# Fitting a nanobody to a YciI family protein

A leucine on a helix of the target, a YciI family protein from Telluribacter, sits among the aromatic side chains of a nanobody binder. The site also includes helical arginines and a neighboring stretch of loop and strand bearing aspartates. Every structure and binding outcome here is computed, not measured.

Target: MLYVIHAYDYTDEQALQRRLEVRPQHLETVRQLKADGHFVIGGALLSPDDQMIGSMMVVDFADETSLRQWLDHDPYVQGRVWEKIDVKPFREAKV

Starting binder: QVQLQESGGGLVQAGGSLRLSCAASGNISSLGYMGWYRQAPGKEREFVAAINSIGSTYYADSVKGRFTISRDNAKNTVYLQMNSLKPEDTAVYYCASEILPYWGQGTQVTVSS

Numbering is sequential along each chain, not by an antibody scheme. Each mutant is built on and compared with the incumbent, the best design so far. Residues are the binder's unless assigned to the target.

## Mutant 1

What consequence do Ala50 to Leu and Tyr59 to Glu have for binding?

Prediction: It becomes weaker. In CDR2, Ala50 rests against target Leu20, and Tyr59 makes a backbone hydrogen bond to target Gln17. Leucine may crowd a snug spot, but the mutant cannot be placed reliably, so this is a guess.

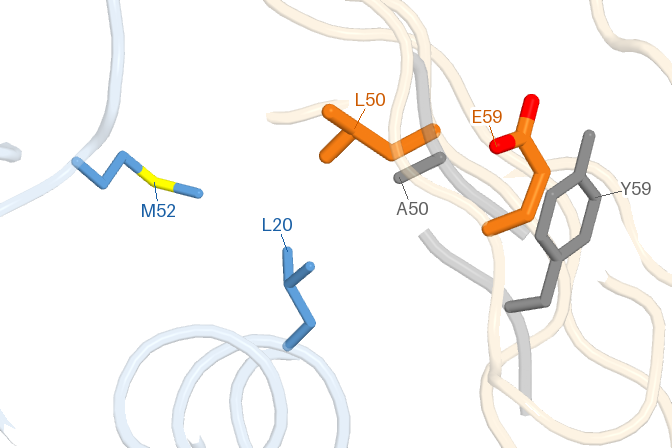
Ala50 to Leu and Tyr59 to Glu, old side chains gray and new orange, with target Leu20 and Met52 in blue. In every panel, a dashed line is a polar contact in that particular model; only those that persist from model to model count as bonds in the text.

## Mutant 2

Are Tyr33 to Lys and Tyr59 to Leu bad news for binding?

Prediction: Yes, very bad news. Tyr33 in CDR1 lies against target Leu16, Gln51 and Met52. Lysine replaces that ring with a flexible, positive chain, which may fit poorly. No trustworthy pose emerges, and the CDR2 swap could share the blame.

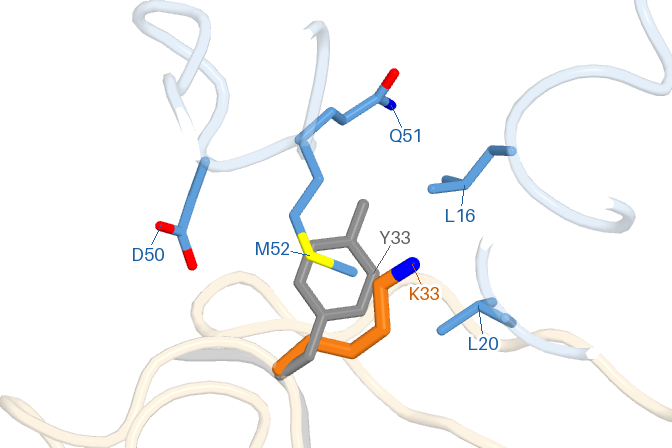
Tyr33 to Lys, overlaid on the incumbent's pose, with target Leu16, Gln51 and Met52.

## Mutant 3

Do Glu98 to Tyr and Pro101 to Trp leave binding intact?

Prediction: No, they impair it. These CDR3 residues make backbone hydrogen bonds to target Arg23 and Arg31 respectively, and Pro101 touches target Leu27. Large rings may keep the loop from settling there, though the mutant's placement is uncertain.

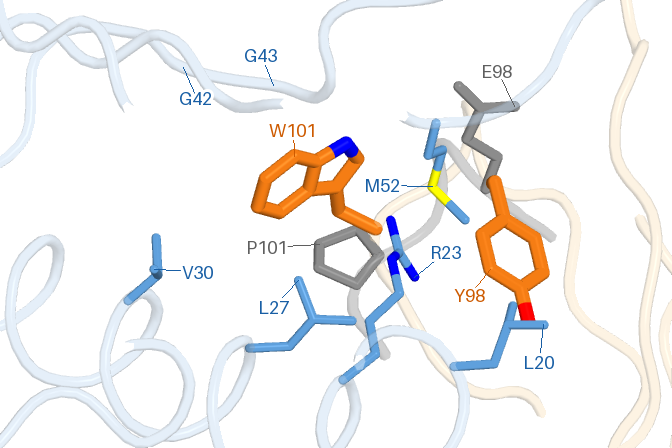
Glu98 to Tyr and Pro101 to Trp, with target Arg23 and Leu27.

## Mutant 4

If you tried Asn52 to Trp and Ser53 to Asp, what would you anticipate?

Prediction: A decline. In CDR2, Asn52 skims target Asp49, Asp50 and Gln51, while Ser53 hydrogen-bonds to target Asp50 through backbone and side chain. Bulk and negative charge plausibly suit this acidic patch poorly, but there is no dependable pose to check.

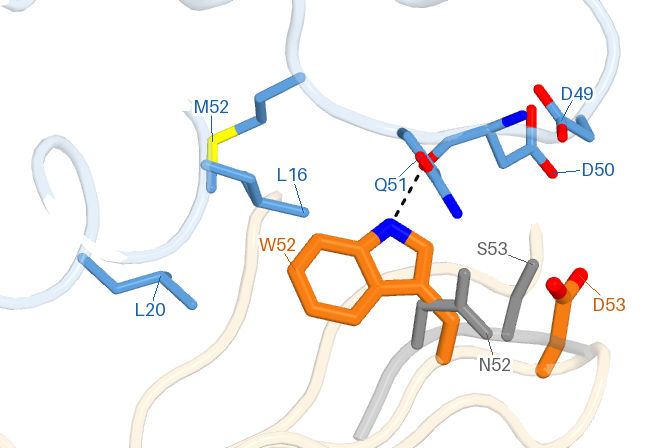
Asn52 to Trp and Ser53 to Asp, with target Asp49, Asp50 and Gln51.

## Mutant 5

Your budget covers only variants that improve binding. Does Leu100 to Gly with Pro101 to Val qualify?

Prediction: It qualifies; binding goes up. Leu100 only grazes target Leu27, whereas Gly100 makes a backbone hydrogen bond to target Arg31, and Val101 keeps the one proline makes. Nearby, Ile99 gains packing against target Leu20 and Arg23, plus a backbone bond to the latter. A more flexible CDR3 may settle closer to the helix. This mutant becomes the incumbent.

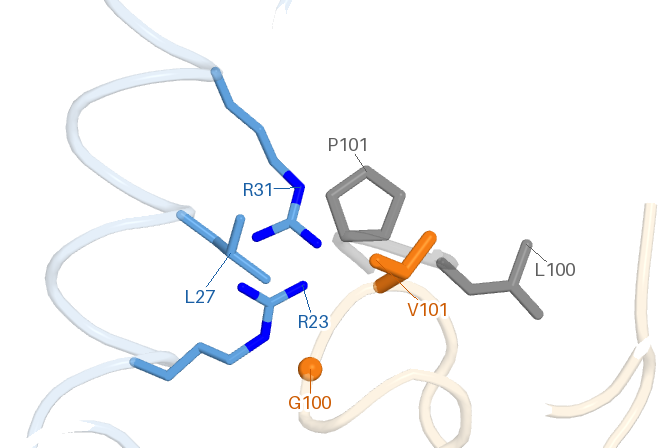
Leu100 to Gly and Pro101 to Val, with target Arg23, Leu27 and Arg31.

## Mutant 6

In brief, what is the effect of Tyr33 to Lys and Tyr58 to Phe?

Prediction: Strongly negative. Tyr33 now contacts target Leu20, Asp50 and Met52, hydrogen-bonding to the backbones of the last two, while Tyr58 covers target Leu16 and Leu20. The mutant has no convincing pose. A second steep drop involving Lys33 casts suspicion on it, though it never appears alone.

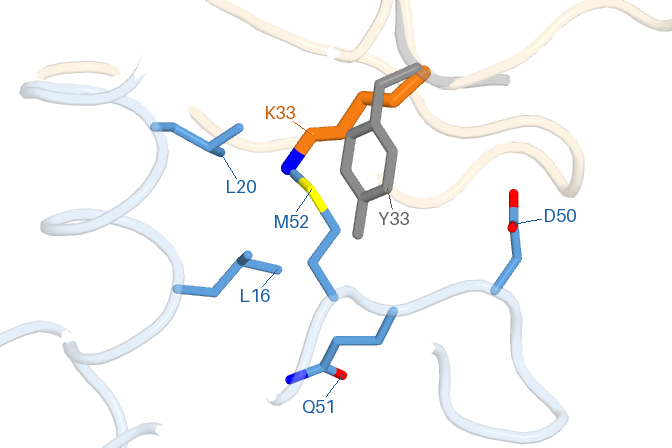
Tyr33 to Lys, overlaid on the incumbent's pose, with target Leu20, Asp50 and Met52.

## Mutant 7

What do Glu98 to Ser and Gly100 to Asp do to binding?

Prediction: They weaken it. Ser98 keeps the backbone bond to target Arg23, but Asp100 loses the one to target Arg31, and Ile99 lets go of target Leu20 and Arg23. New contacts, Tyr59 with target Gln17 and Val101 with target Leu27, do not compensate. The loop's shape may depend on glycine.

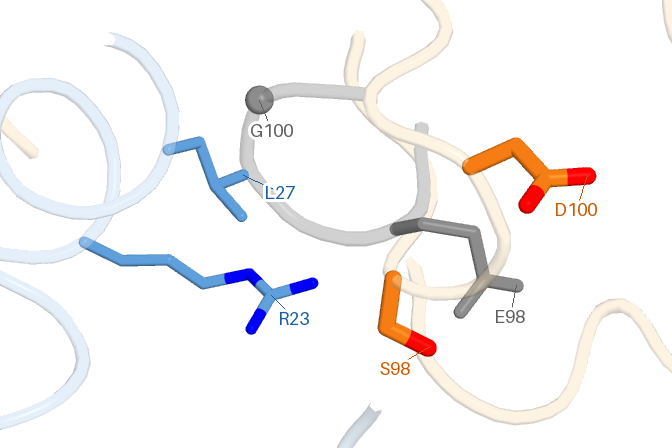
Glu98 to Ser and Gly100 to Asp, with target Arg23 and Leu27.

## Mutant 8

Does binding stay intact with Ile54 to Pro and Val101 to Ile?

Prediction: Yes, essentially untouched. Position 54 shifts its packing from target Asp49 to Asp50, and Ile101 loses the backbone bond to target Arg31. Ser53's bonds to target Asp50 and Tyr33's contact with target Leu20 also go. The contacts do not explain why this costs so little. The incumbent stays.

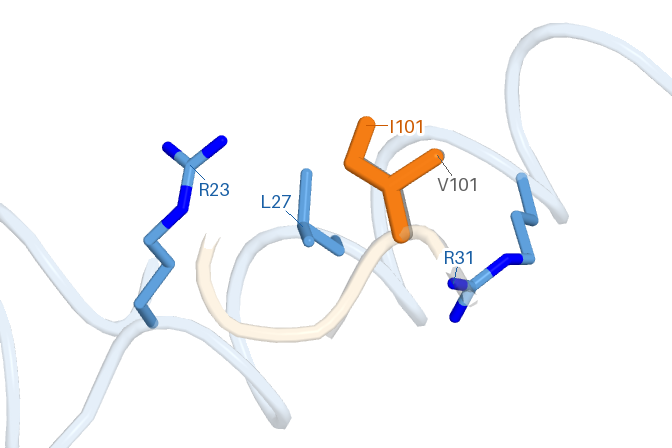
Val101 to Ile, with target Arg23, Leu27 and Arg31.

## Mutant 9

What outcome would you anticipate from Tyr33 to Glu and Ile99 to Ser?

Prediction: An improvement. Glu33 gives up tyrosine's packing and hydrogen bonds, merely brushing target Leu20 and Met52. Ser99 still leans on target Arg23 but loses the backbone bond to it and the contact with target Leu20. These losses cannot explain the gain; perhaps added negative charge suits a site bearing arginines. Both swaps are carried forward.

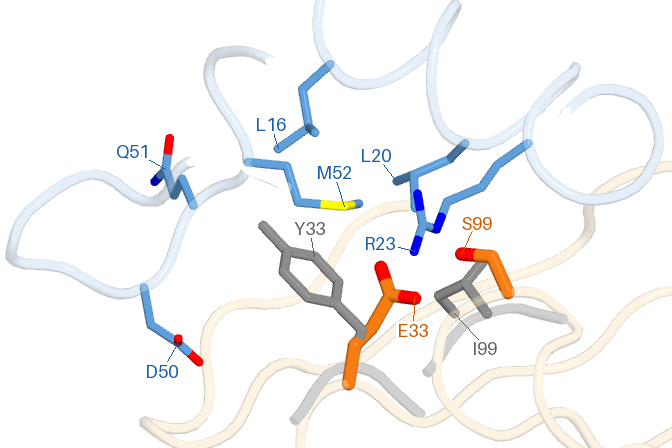
Tyr33 to Glu and Ile99 to Ser, with target Leu20, Arg23 and Met52.

## Mutant 10

If only improved binders earn a place, does Ala50 to Ser with Gly100 to Tyr qualify?

Prediction: It doesn't; binding falls sharply. Serine puts a hydroxyl where alanine meets the nonpolar target Leu20, and tyrosine may restrict the backbone that bonds to target Arg31. Either could matter, and the mutant's pose is too uncertain to tell.

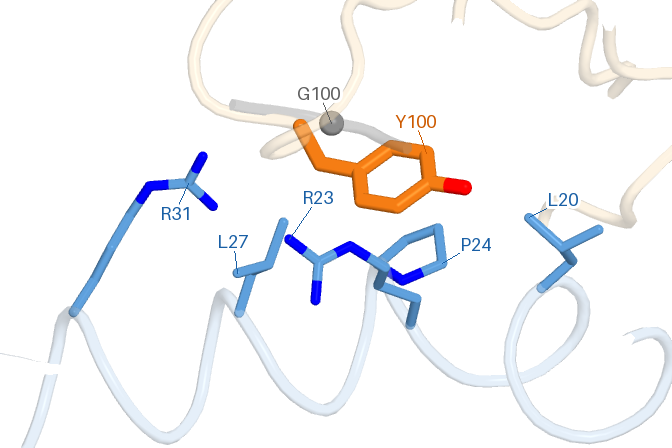
Gly100 to Tyr, overlaid on the incumbent's pose, with target Arg23, Leu27 and Arg31.

## Mutant 11

In short, how do Asn52 to Ser and Ser99 to Thr affect binding?

Prediction: Very negatively. Ser52 loses asparagine's light touch on target Asp49, Asp50 and Gln51, and Thr99 trades packing against target Arg23 for a backbone bond. Backbone bonds from Ser53 to target Asp50 and Val101 to target Arg31 disappear, suggesting that these modest swaps shift both loops.

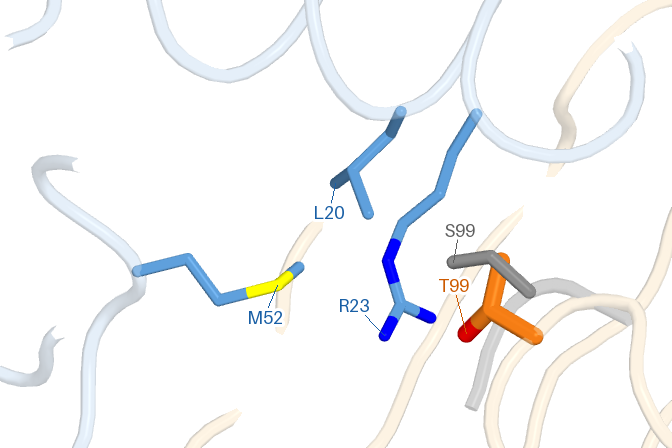
Ser99 to Thr, with target Leu20, Arg23 and Met52.

## Mutant 12

What follows for binding from Tyr58 to Phe and Tyr59 to Phe?

Prediction: It is about unchanged. Phe58 loses a hydrogen bond to target Gln51 but still covers target Leu16 and Leu20, and either ring at 59 hardly reaches target Gln17. Both hydroxyls appear dispensable. Neither swap is kept.

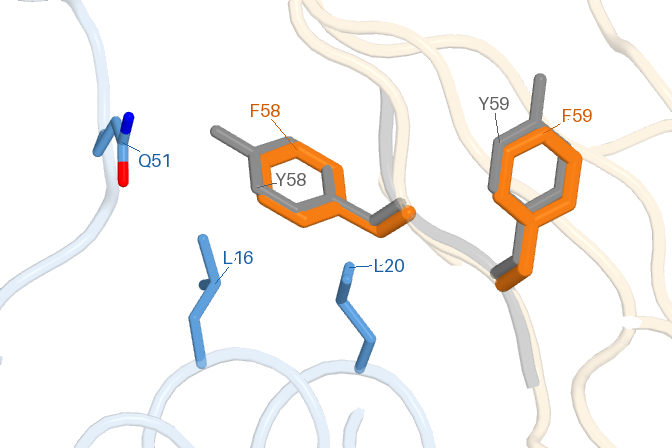
Tyr58 to Phe and Tyr59 to Phe, with target Leu16, Leu20 and Gln51.

## Mutant 13

Would Ser53 to Asn and Tyr58 to Val be bad news for binding?

Prediction: No, good news. Asn53 keeps serine's hydrogen bonds to target Asp50 and adds packing. Val58 gives up the bond to target Gln51 but touches target Gln17 as well as Leu16 and Leu20. Elsewhere, Asp61 gains a hydrogen bond to target Gln17 and Glu98 a salt bridge with target Arg23, while Val101 loses its bond to target Arg31. The smaller valine may allow closer seating, though neither swap is tested alone. Both enter the incumbent.

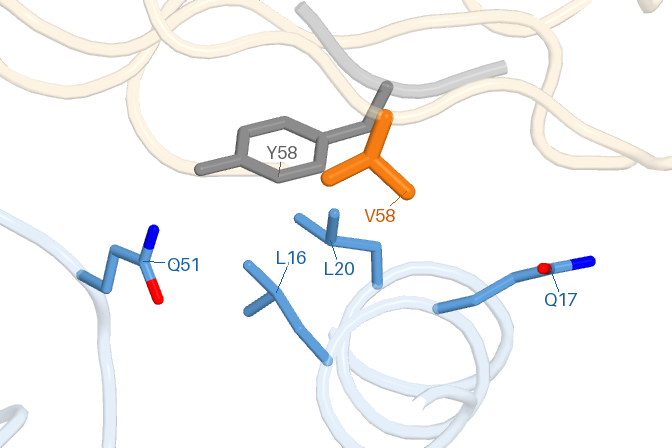
Tyr58 to Val, with target Leu16, Gln17 and Leu20.

## Mutant 14

Do Ser56 to Gly and Ser99 to Pro leave binding intact?

Prediction: Yes, much as it is. Gly56 loses only a faint contact with target Gln51. Pro99 exchanges packing on target Arg23 for a backbone bond and reaches target Leu20, perhaps offsetting the loss of Glu98's salt bridge. The incumbent stays.

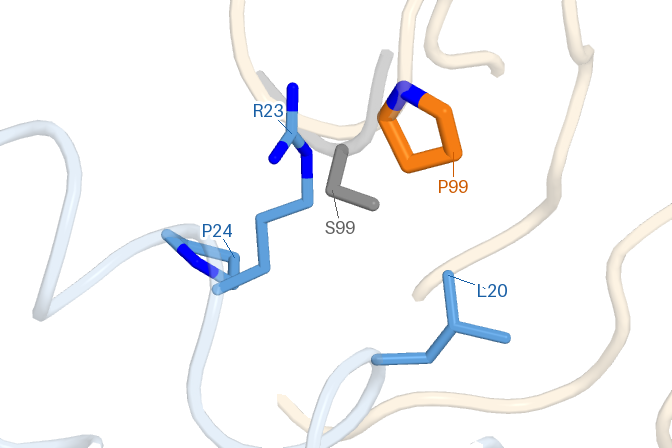
Ser99 to Pro, with target Leu20, Arg23 and Pro24.

## Mutant 15

If you tried Gly100 to Ser and Val101 to Ile, what would you expect?

Prediction: A decline. Ile101 turns valine's glancing contacts into packing against target Leu27 and Arg31, with a backbone bond to the latter. However, Ser100 loses its own bond to that arginine, and Ser99 leaves target Arg23. Since Ile101 is tolerated in mutant 8, losing glycine is the likelier cause.

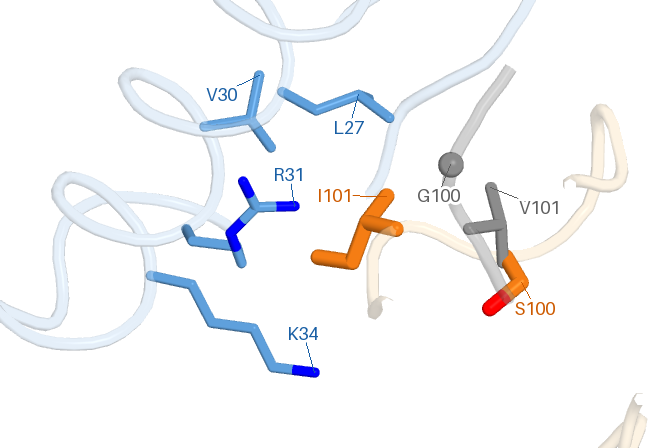
Gly100 to Ser and Val101 to Ile, with target Leu27 and Arg31.

## Mutant 16

With funds for improvements only, does Ser56 to His with Val58 to Thr qualify?

Prediction: It doesn't; binding drops steeply. His56 gains a hydrogen bond to target Gln51, but Thr58 loses target Leu16 while keeping target Gln17 and Leu20. Asn53's packing and Glu98's salt bridge also vanish. Threonine's hydroxyl may sit badly among the leucines, or histidine may displace CDR2.

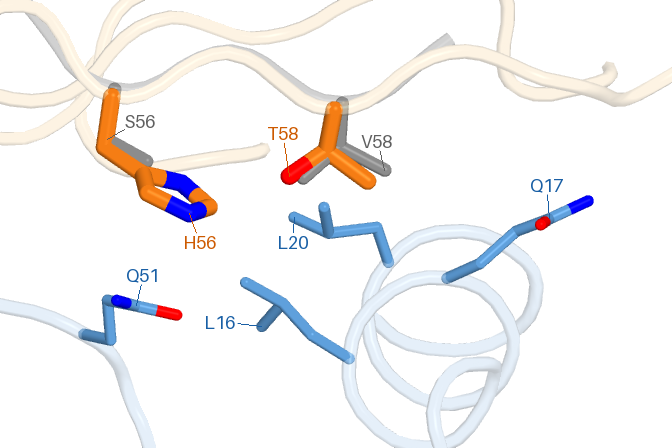
Ser56 to His and Val58 to Thr, with target Leu16, Leu20 and Gln51.

## Mutant 17

In a word or two, what is the effect of Glu33 to Trp and Ser99 to Lys?

Prediction: Sharply negative. Unlike glutamate, Trp33 packs against target Leu16 and Met52 and bonds to the backbone of target Asp50. But Lys99 scarcely meets target Arg23, Asn53 loses packing and a hydrogen bond to target Asp50, and Glu98 trades its salt bridge for contact with target Met52. The shift toward positive charge may disfavor binding beside the arginine.

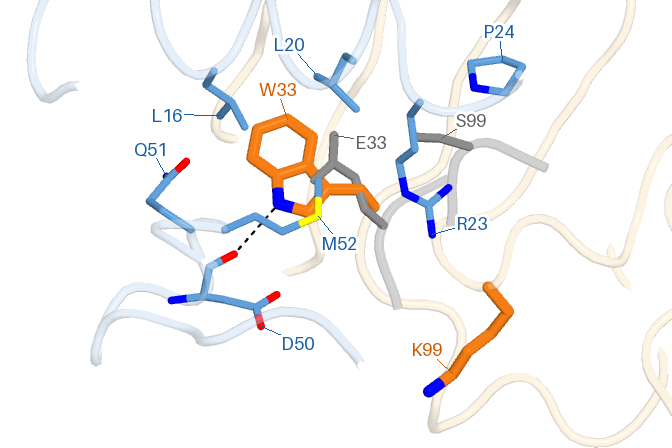
Glu33 to Trp and Ser99 to Lys, with target Leu16, Arg23, Asp50 and Met52.

## The final design

The best design is mutant 13, predicted to bind far better than the start. It carries Tyr33 to Glu, Ser53 to Asn, Tyr58 to Val, Ile99 to Ser, Leu100 to Gly and Pro101 to Val, and its interface is confidently modelled.

Final binder: QVQLQESGGGLVQAGGSLRLSCAASGNISSLGEMGWYRQAPGKEREFVAAINNIGSTVYADSVKGRFTISRDNAKNTVYLQMNSLKPEDTAVYYCASESGVYWGQGTQVTVSS

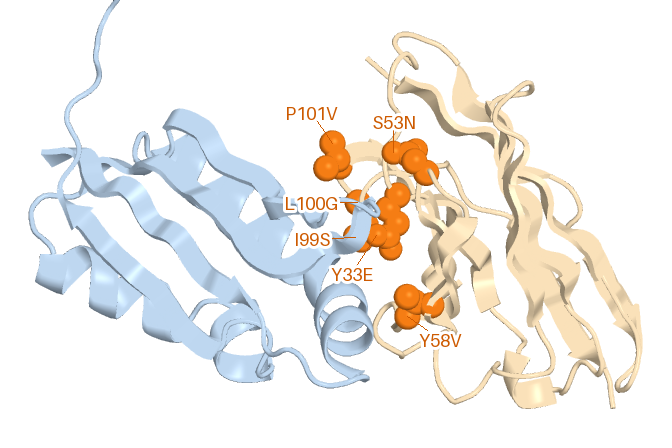
The final complex, target pale blue and binder pale orange, with side chains changed from the start as orange spheres.

## What this target wants

The predictions favor nonpolar cover for target Leu20, supplied by Phe47, a small Ala50 and Val58. Framework residues Tyr37 and Trp103, never varied, rest on target Pro24, and Asp61 bonds to target Gln17. At target Asp49 and Asp50, they favor neutral hydrogen-bonding side chains, Asn52 and Asn53. In CDR3, they favor acidic Glu98 and compact Ser99 beside target Arg23, with Gly100 offering its backbone to target Arg31.

Because swaps come in pairs, the warnings are tentative. The predictions argue against replacing Gly100 or Asn52, and against lysine at 33 or 99, a larger or polar residue at 50, aspartate at 53, and threonine at 58 or 99. Nor do added contacts guarantee better predicted binding: at 33, the favored design carries a glutamate that hardly meets the target.